Client: What is the target, and where does the binder sit?

Consultant: It is an addiction module component from Hyphomicrobiales, possibly just one domain. The site is mostly helical, a hydrophobic patch bordered by many acidic side chains.

Client: The target sequence is: MTNFATIPEREFASALETMTDEELFELMADLERRSEASKQASPEDDVFAKIVLAETAIEKRFPGQMLVPYKDWKNRPDRLAPR

The starting minibinder, 67 residues long, is: MNHEERLRFLRREASEYLVADDEEYKSAIRVLTFLIFRASRALDRYSDEEIDEILESIEDFYRENIA

Consultant: All structures and binding outcomes here are computational estimates, and none has been measured. Each design is compared with the parent sequence, meaning the best so far.

Client: What does T33A/S40T do?

Consultant: Computed binding goes up, and both changes are kept. In binder helix 2, Ala33 still touches target Ala49 and Val52 but gives up threonine's contact with target Phe48 and hydrogen bond to the Ala49 backbone. Binder position 40 stays peripheral. A smaller side chain may suit the hydrophobic patch, though neither change is isolated.

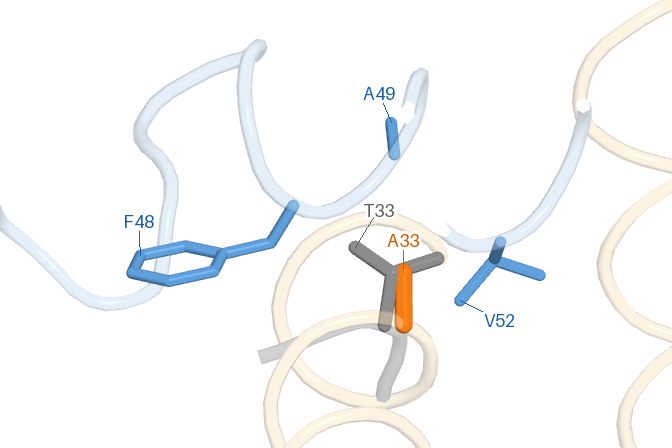
T33A beside target Phe48, Ala49 and Val52, with the old side chain gray, the new one orange and target residues blue. Only one of the repeated predictions is pictured each time, with dashes for its possible hydrogen bonds; the discussion ignores those that don't recur across predictions.

Client: And Y25K/V31T/I36V/A67Q?

Consultant: This design scores above the parent sequence and replaces it. Binder Val36 retains isoleucine's contact with target Val52, Thr31 only grazes the target, and loop positions 25 and 67 make no lasting contact. An unfavorable approach of binder Asp21 to target Glu9 disappears, which may help.

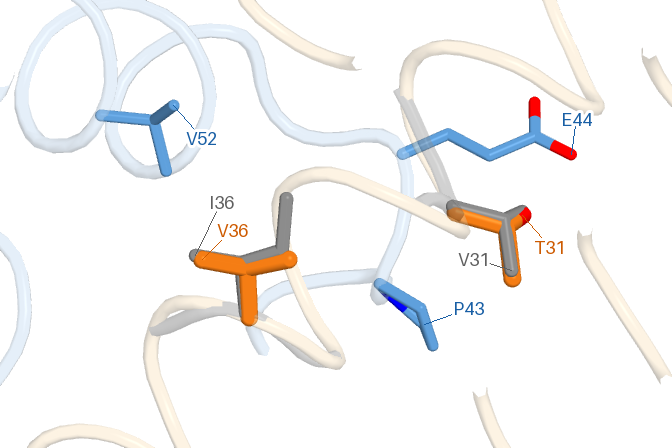
I36V and V31T with target Pro43, Glu44 and Val52.

Client: How about V19E/S27K/R30Y/R41H?

Consultant: The predicted effect is negative. Binder Lys27 gains a salt bridge to target Glu44, but Tyr30 trades arginine's bridge to target Glu9 for a hydrogen bond, and His41 loses the bridges to target Glu32 and Glu55. Binder Glu19 rests against target Ala13. Removing arginines from this acidic rim plausibly outweighs the gains.

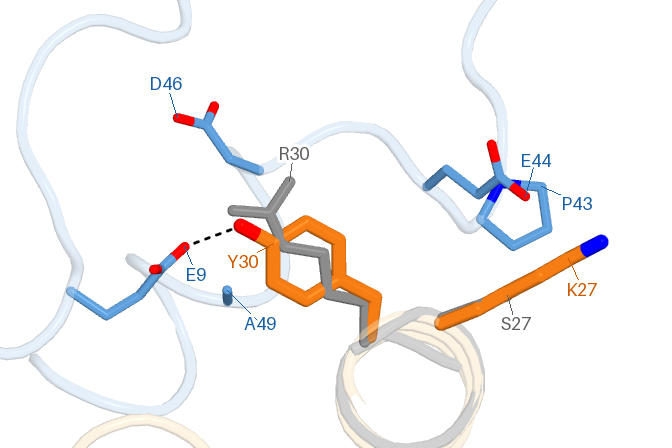
R30Y and S27K near target Glu9, Glu44 and Asp46.

Client: What happens with L43I/E49G?

Consultant: Computed binding is essentially unchanged, so the parent sequence stays. Neither position, in binder helices 2 and 3, engages the target. Binder Asp21 loses a salt bridge to target Arg10 without evident cost.

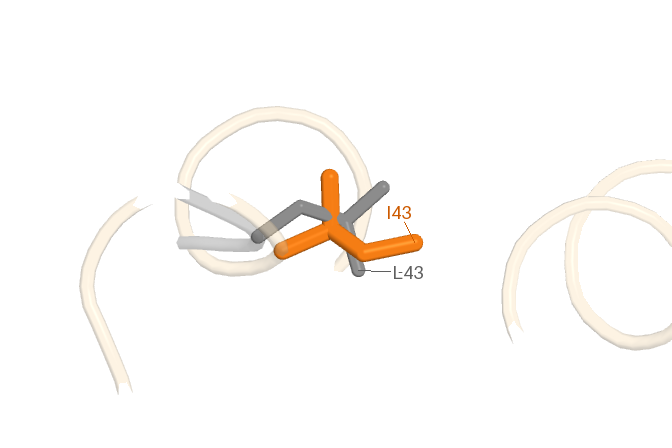
L43I, with no target residue close enough to draw.

Client: And D21Y/S27N/F37Y/T40Y?

Consultant: That is expected to reduce affinity. Binder Tyr21 loses the salt bridge to target Arg10, and Asn27 the hydrogen bond to target Glu44. Binder Tyr37 keeps its hydrophobic contacts and adds a hydrogen bond to target Ser35, while Tyr40 finds no partner. Binder Val36 also parts from target Val52, so the cost may be shared.

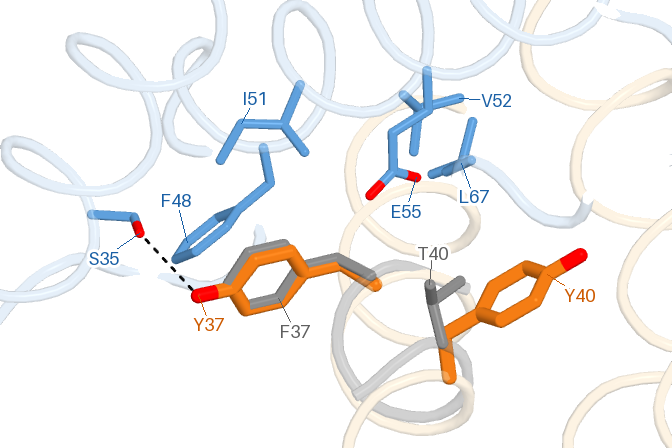
F37Y and T40Y with target Ser35, Phe48, Ile51 and Glu55.

Client: What about E4K/V19W/A33K/F34Y?

Consultant: Computed binding goes down sharply. Binder Lys4 and Tyr34 retain the old contacts, Trp19 meets target Arg10, and Lys33 even bridges to target Glu9. However, binder Leu18 leaves target Ala49, and binder Ser27 loses its hydrogen bond. A long, charged residue at 33 may unsettle the hydrophobic patch.

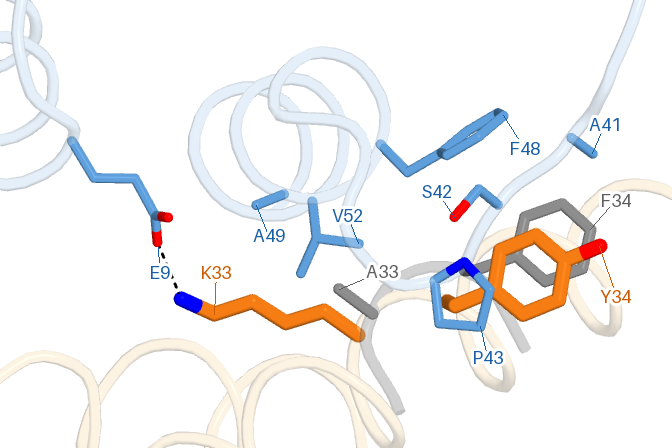
A33K and F34Y among target Glu9, Pro43, Phe48, Ala49 and Val52.

Client: How does R11E/F37V fare?

Consultant: It scores far below the parent sequence. In binder helix 1, Arg11 forms salt bridges with target Glu55 and Glu59; glutamate instead puts negative charge beside Glu55. Binder Val37 still reaches target Phe48 and Ile51, but offers less surface than phenylalanine. Both changes could contribute.

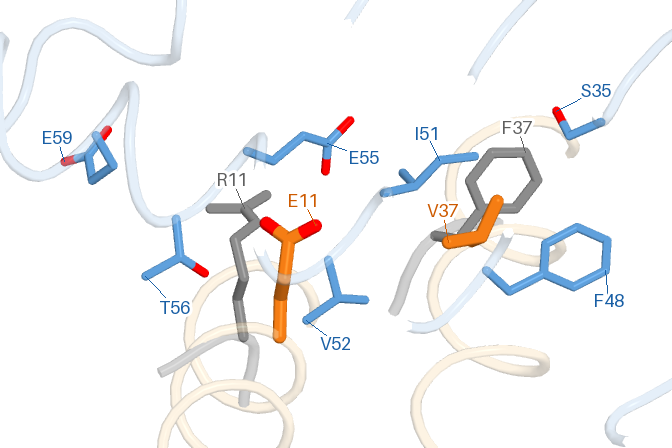
R11E and F37V with target Phe48, Ile51, Glu55 and Glu59.

Client: And E23P?

Consultant: The predicted effect is neutral, and the change is dropped. Neither residue at this binder loop position holds a target contact. Binder Asp21 again loses its bridge to target Arg10, suggesting that pair matters little.

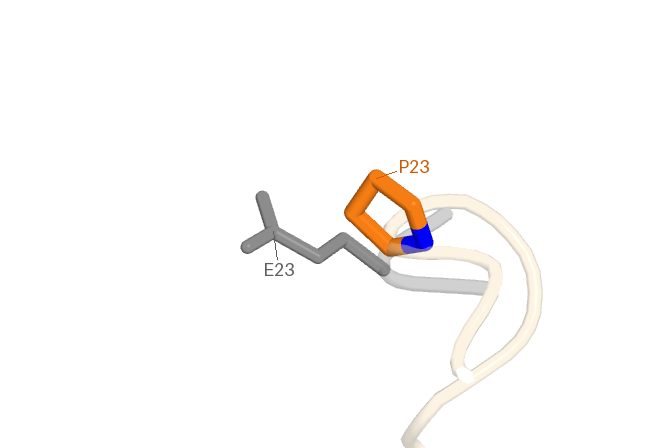
E23P, with no target residue within drawing range.

Client: What does F9W do?

Consultant: It scores level with the parent sequence, which stays. Although binder helix 1 lines the interface, neither ring at position 9 engages the target.

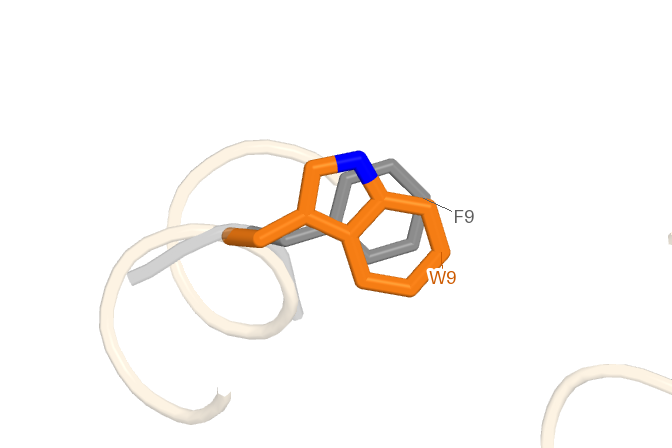
F9W, without any nearby target residue to show.

Client: And R11Y/L18K?

Consultant: The predicted effect is strongly negative, and the binder cannot be placed reliably. The changes remove binder Arg11's charge and put lysine where Leu18 nestles against target Ala49 and Leu53. Both are plausible mismatches, but the new contacts are unknown.

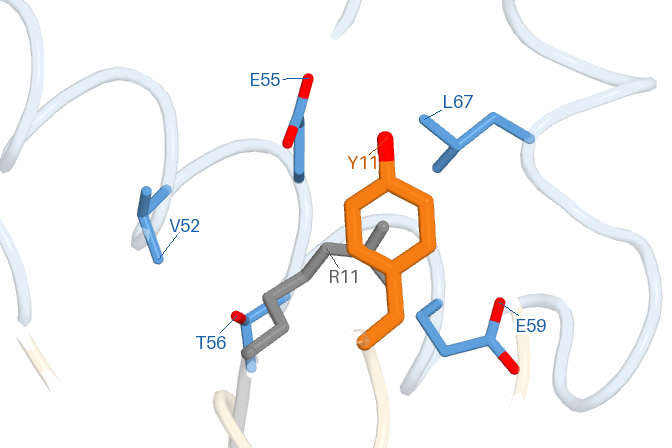
R11Y with target Val52, Glu55, Thr56 and Glu59.

Client: What comes of V19Y/F37M?

Consultant: Computed binding goes down a long way. Binder Tyr19 touches target Ala13, and Met37 retains phenylalanine's partners, target Phe48 and Ile51. Binder Arg41 swaps target Glu32 for Glu36, while binder Arg11 and Arg30 lose some packing. Either the missing ring at 37 or added bulk at 19 could be responsible.

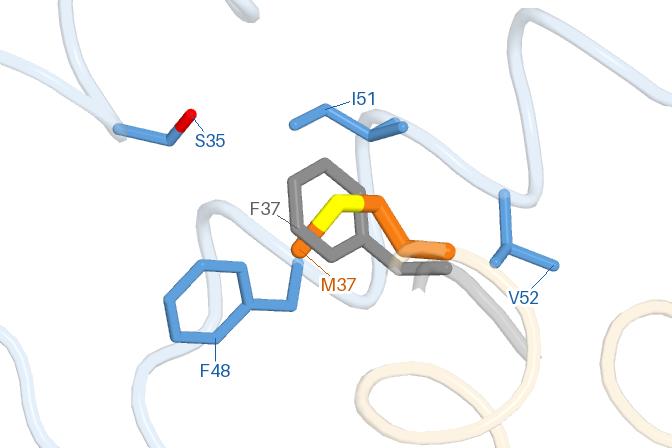
F37M beside target Ser35, Phe48, Ile51 and Val52.

Client: How about D60R?

Consultant: Computed binding holds steady, and the change is not kept. This position in binder helix 3 lies off the interface, so positive charge there apparently adds nothing, even against an acidic site.

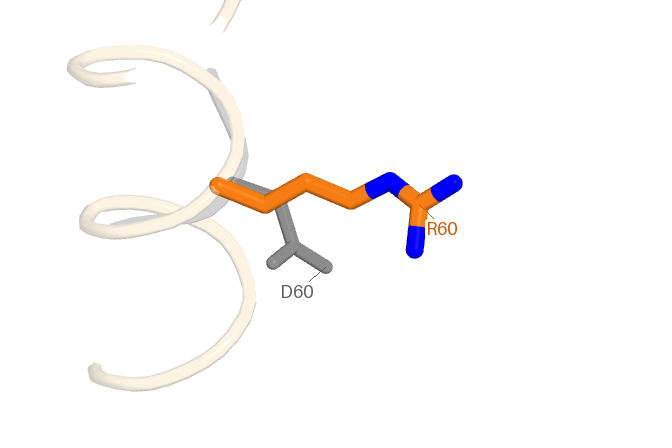
D60R, with no target residue near enough to appear.

Client: And E4P?

Consultant: It is expected to enhance affinity, and it joins the parent sequence. Binder Pro4 touches target Met66 just as glutamate does, and binder Arg11 loses some packing against target Glu59, so the contacts don't explain the gain. Proline may suit the start of helix 1, or shedding negative charge may help.

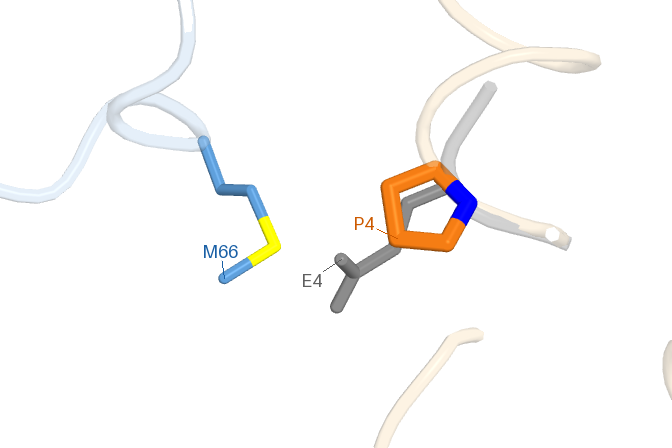
E4P next to target Met66.

Client: What about R11K/A33R/F37Y/R41V?

Consultant: This design scores far below the parent sequence, with no dependable binding geometry. Binder Arg33 may crowd target Val52, and Val41 cannot reproduce arginine's bridges to target Glu32 and Glu55. The milder changes at 11 and 37 cannot be judged separately.

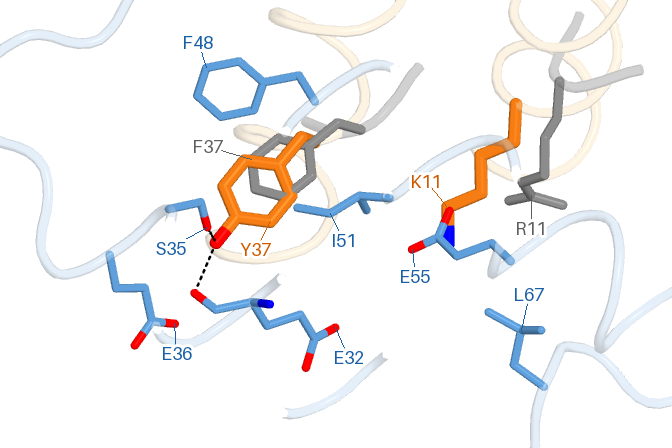
F37Y and R11K with target Ser35, Phe48, Ile51 and Glu55.

Client: And P4L/A14L/D21R/R30N?

Consultant: That is expected to reduce affinity greatly. Binder Asn30 loses the salt bridge to target Glu9, and Arg21 brings like charge near target Arg10. Binder Leu4 keeps target Met66. Binder Leu14 presses against target Val52 while Ala33 and Val36 lose it, suggesting that the added bulk displaces them.

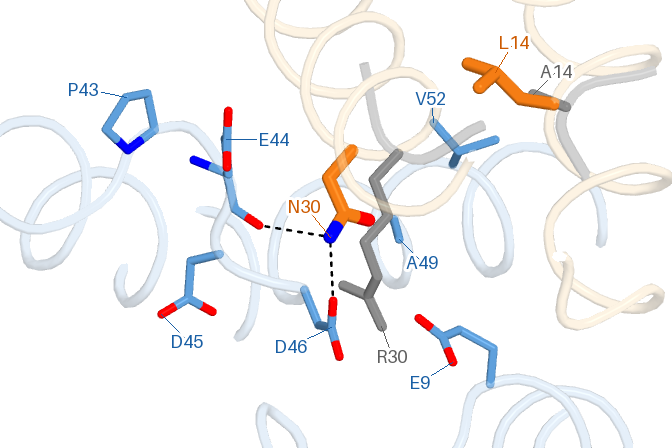
R30N and A14L near target Glu9, Glu44, Asp46 and Val52.

Client: How does S15K/A33D/F34L/T40H do?

Consultant: Computed binding goes down steeply, and the binder's placement becomes uncertain. In the parent sequence, Ser15 hydrogen-bonds to target Thr56, Ala33 meets target Val52, and Phe34 lies against target Pro43 and Phe48. Burying aspartate at 33 is probably costly, though the other changes may contribute.

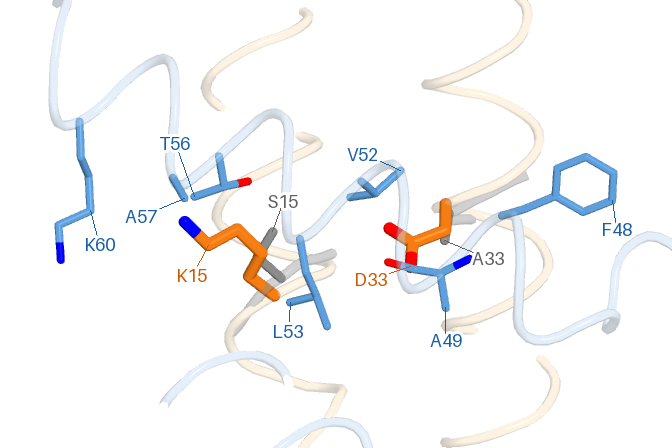
S15K and A33D laid onto the parent sequence's pose, with target Phe48, Ala49, Val52 and Thr56.

Client: Which design is best overall?

Consultant: The one carrying E4P/Y25K/V31T/T33A/I36V/S40T/A67Q. It scores far above the start, and its predicted interface is confident. Its sequence is: MNHPERLRFLRREASEYLVADDEEKKSAIRTLAFLVFRATRALDRYSDEEIDEILESIEDFYRENIQ

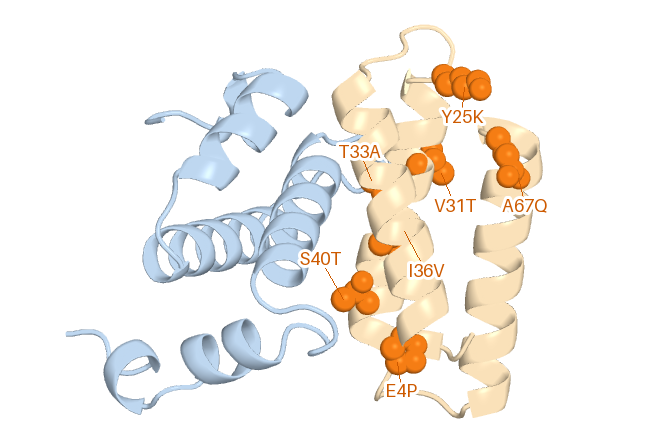
The final complex, with the target pale blue, the binder pale orange and side chains differing from the start as orange spheres.

Client: So what does this target want from a binder?

Consultant: The predictions favor a hydrophobic center ringed by arginines. Binder Leu18, Phe34, Val36, Phe37 and a small Ala33 cover the patch around target Phe48 and Val52. Binder Arg11 pairs with target Glu55 and Glu59, Arg30 with target Glu9, and Arg41 with target Glu32 and Glu55. Binder Ser15 and Ser27 hydrogen-bond to target Thr56 and Glu44, respectively.

Proline at binder position 4 is the only gain isolated by a single change; the other preferences are inferred from grouped changes. On that evidence, the predictions favor keeping those arginines and Phe37, and avoiding charge at binder positions 18 and 33 or extra bulk at 14, 19 and 33.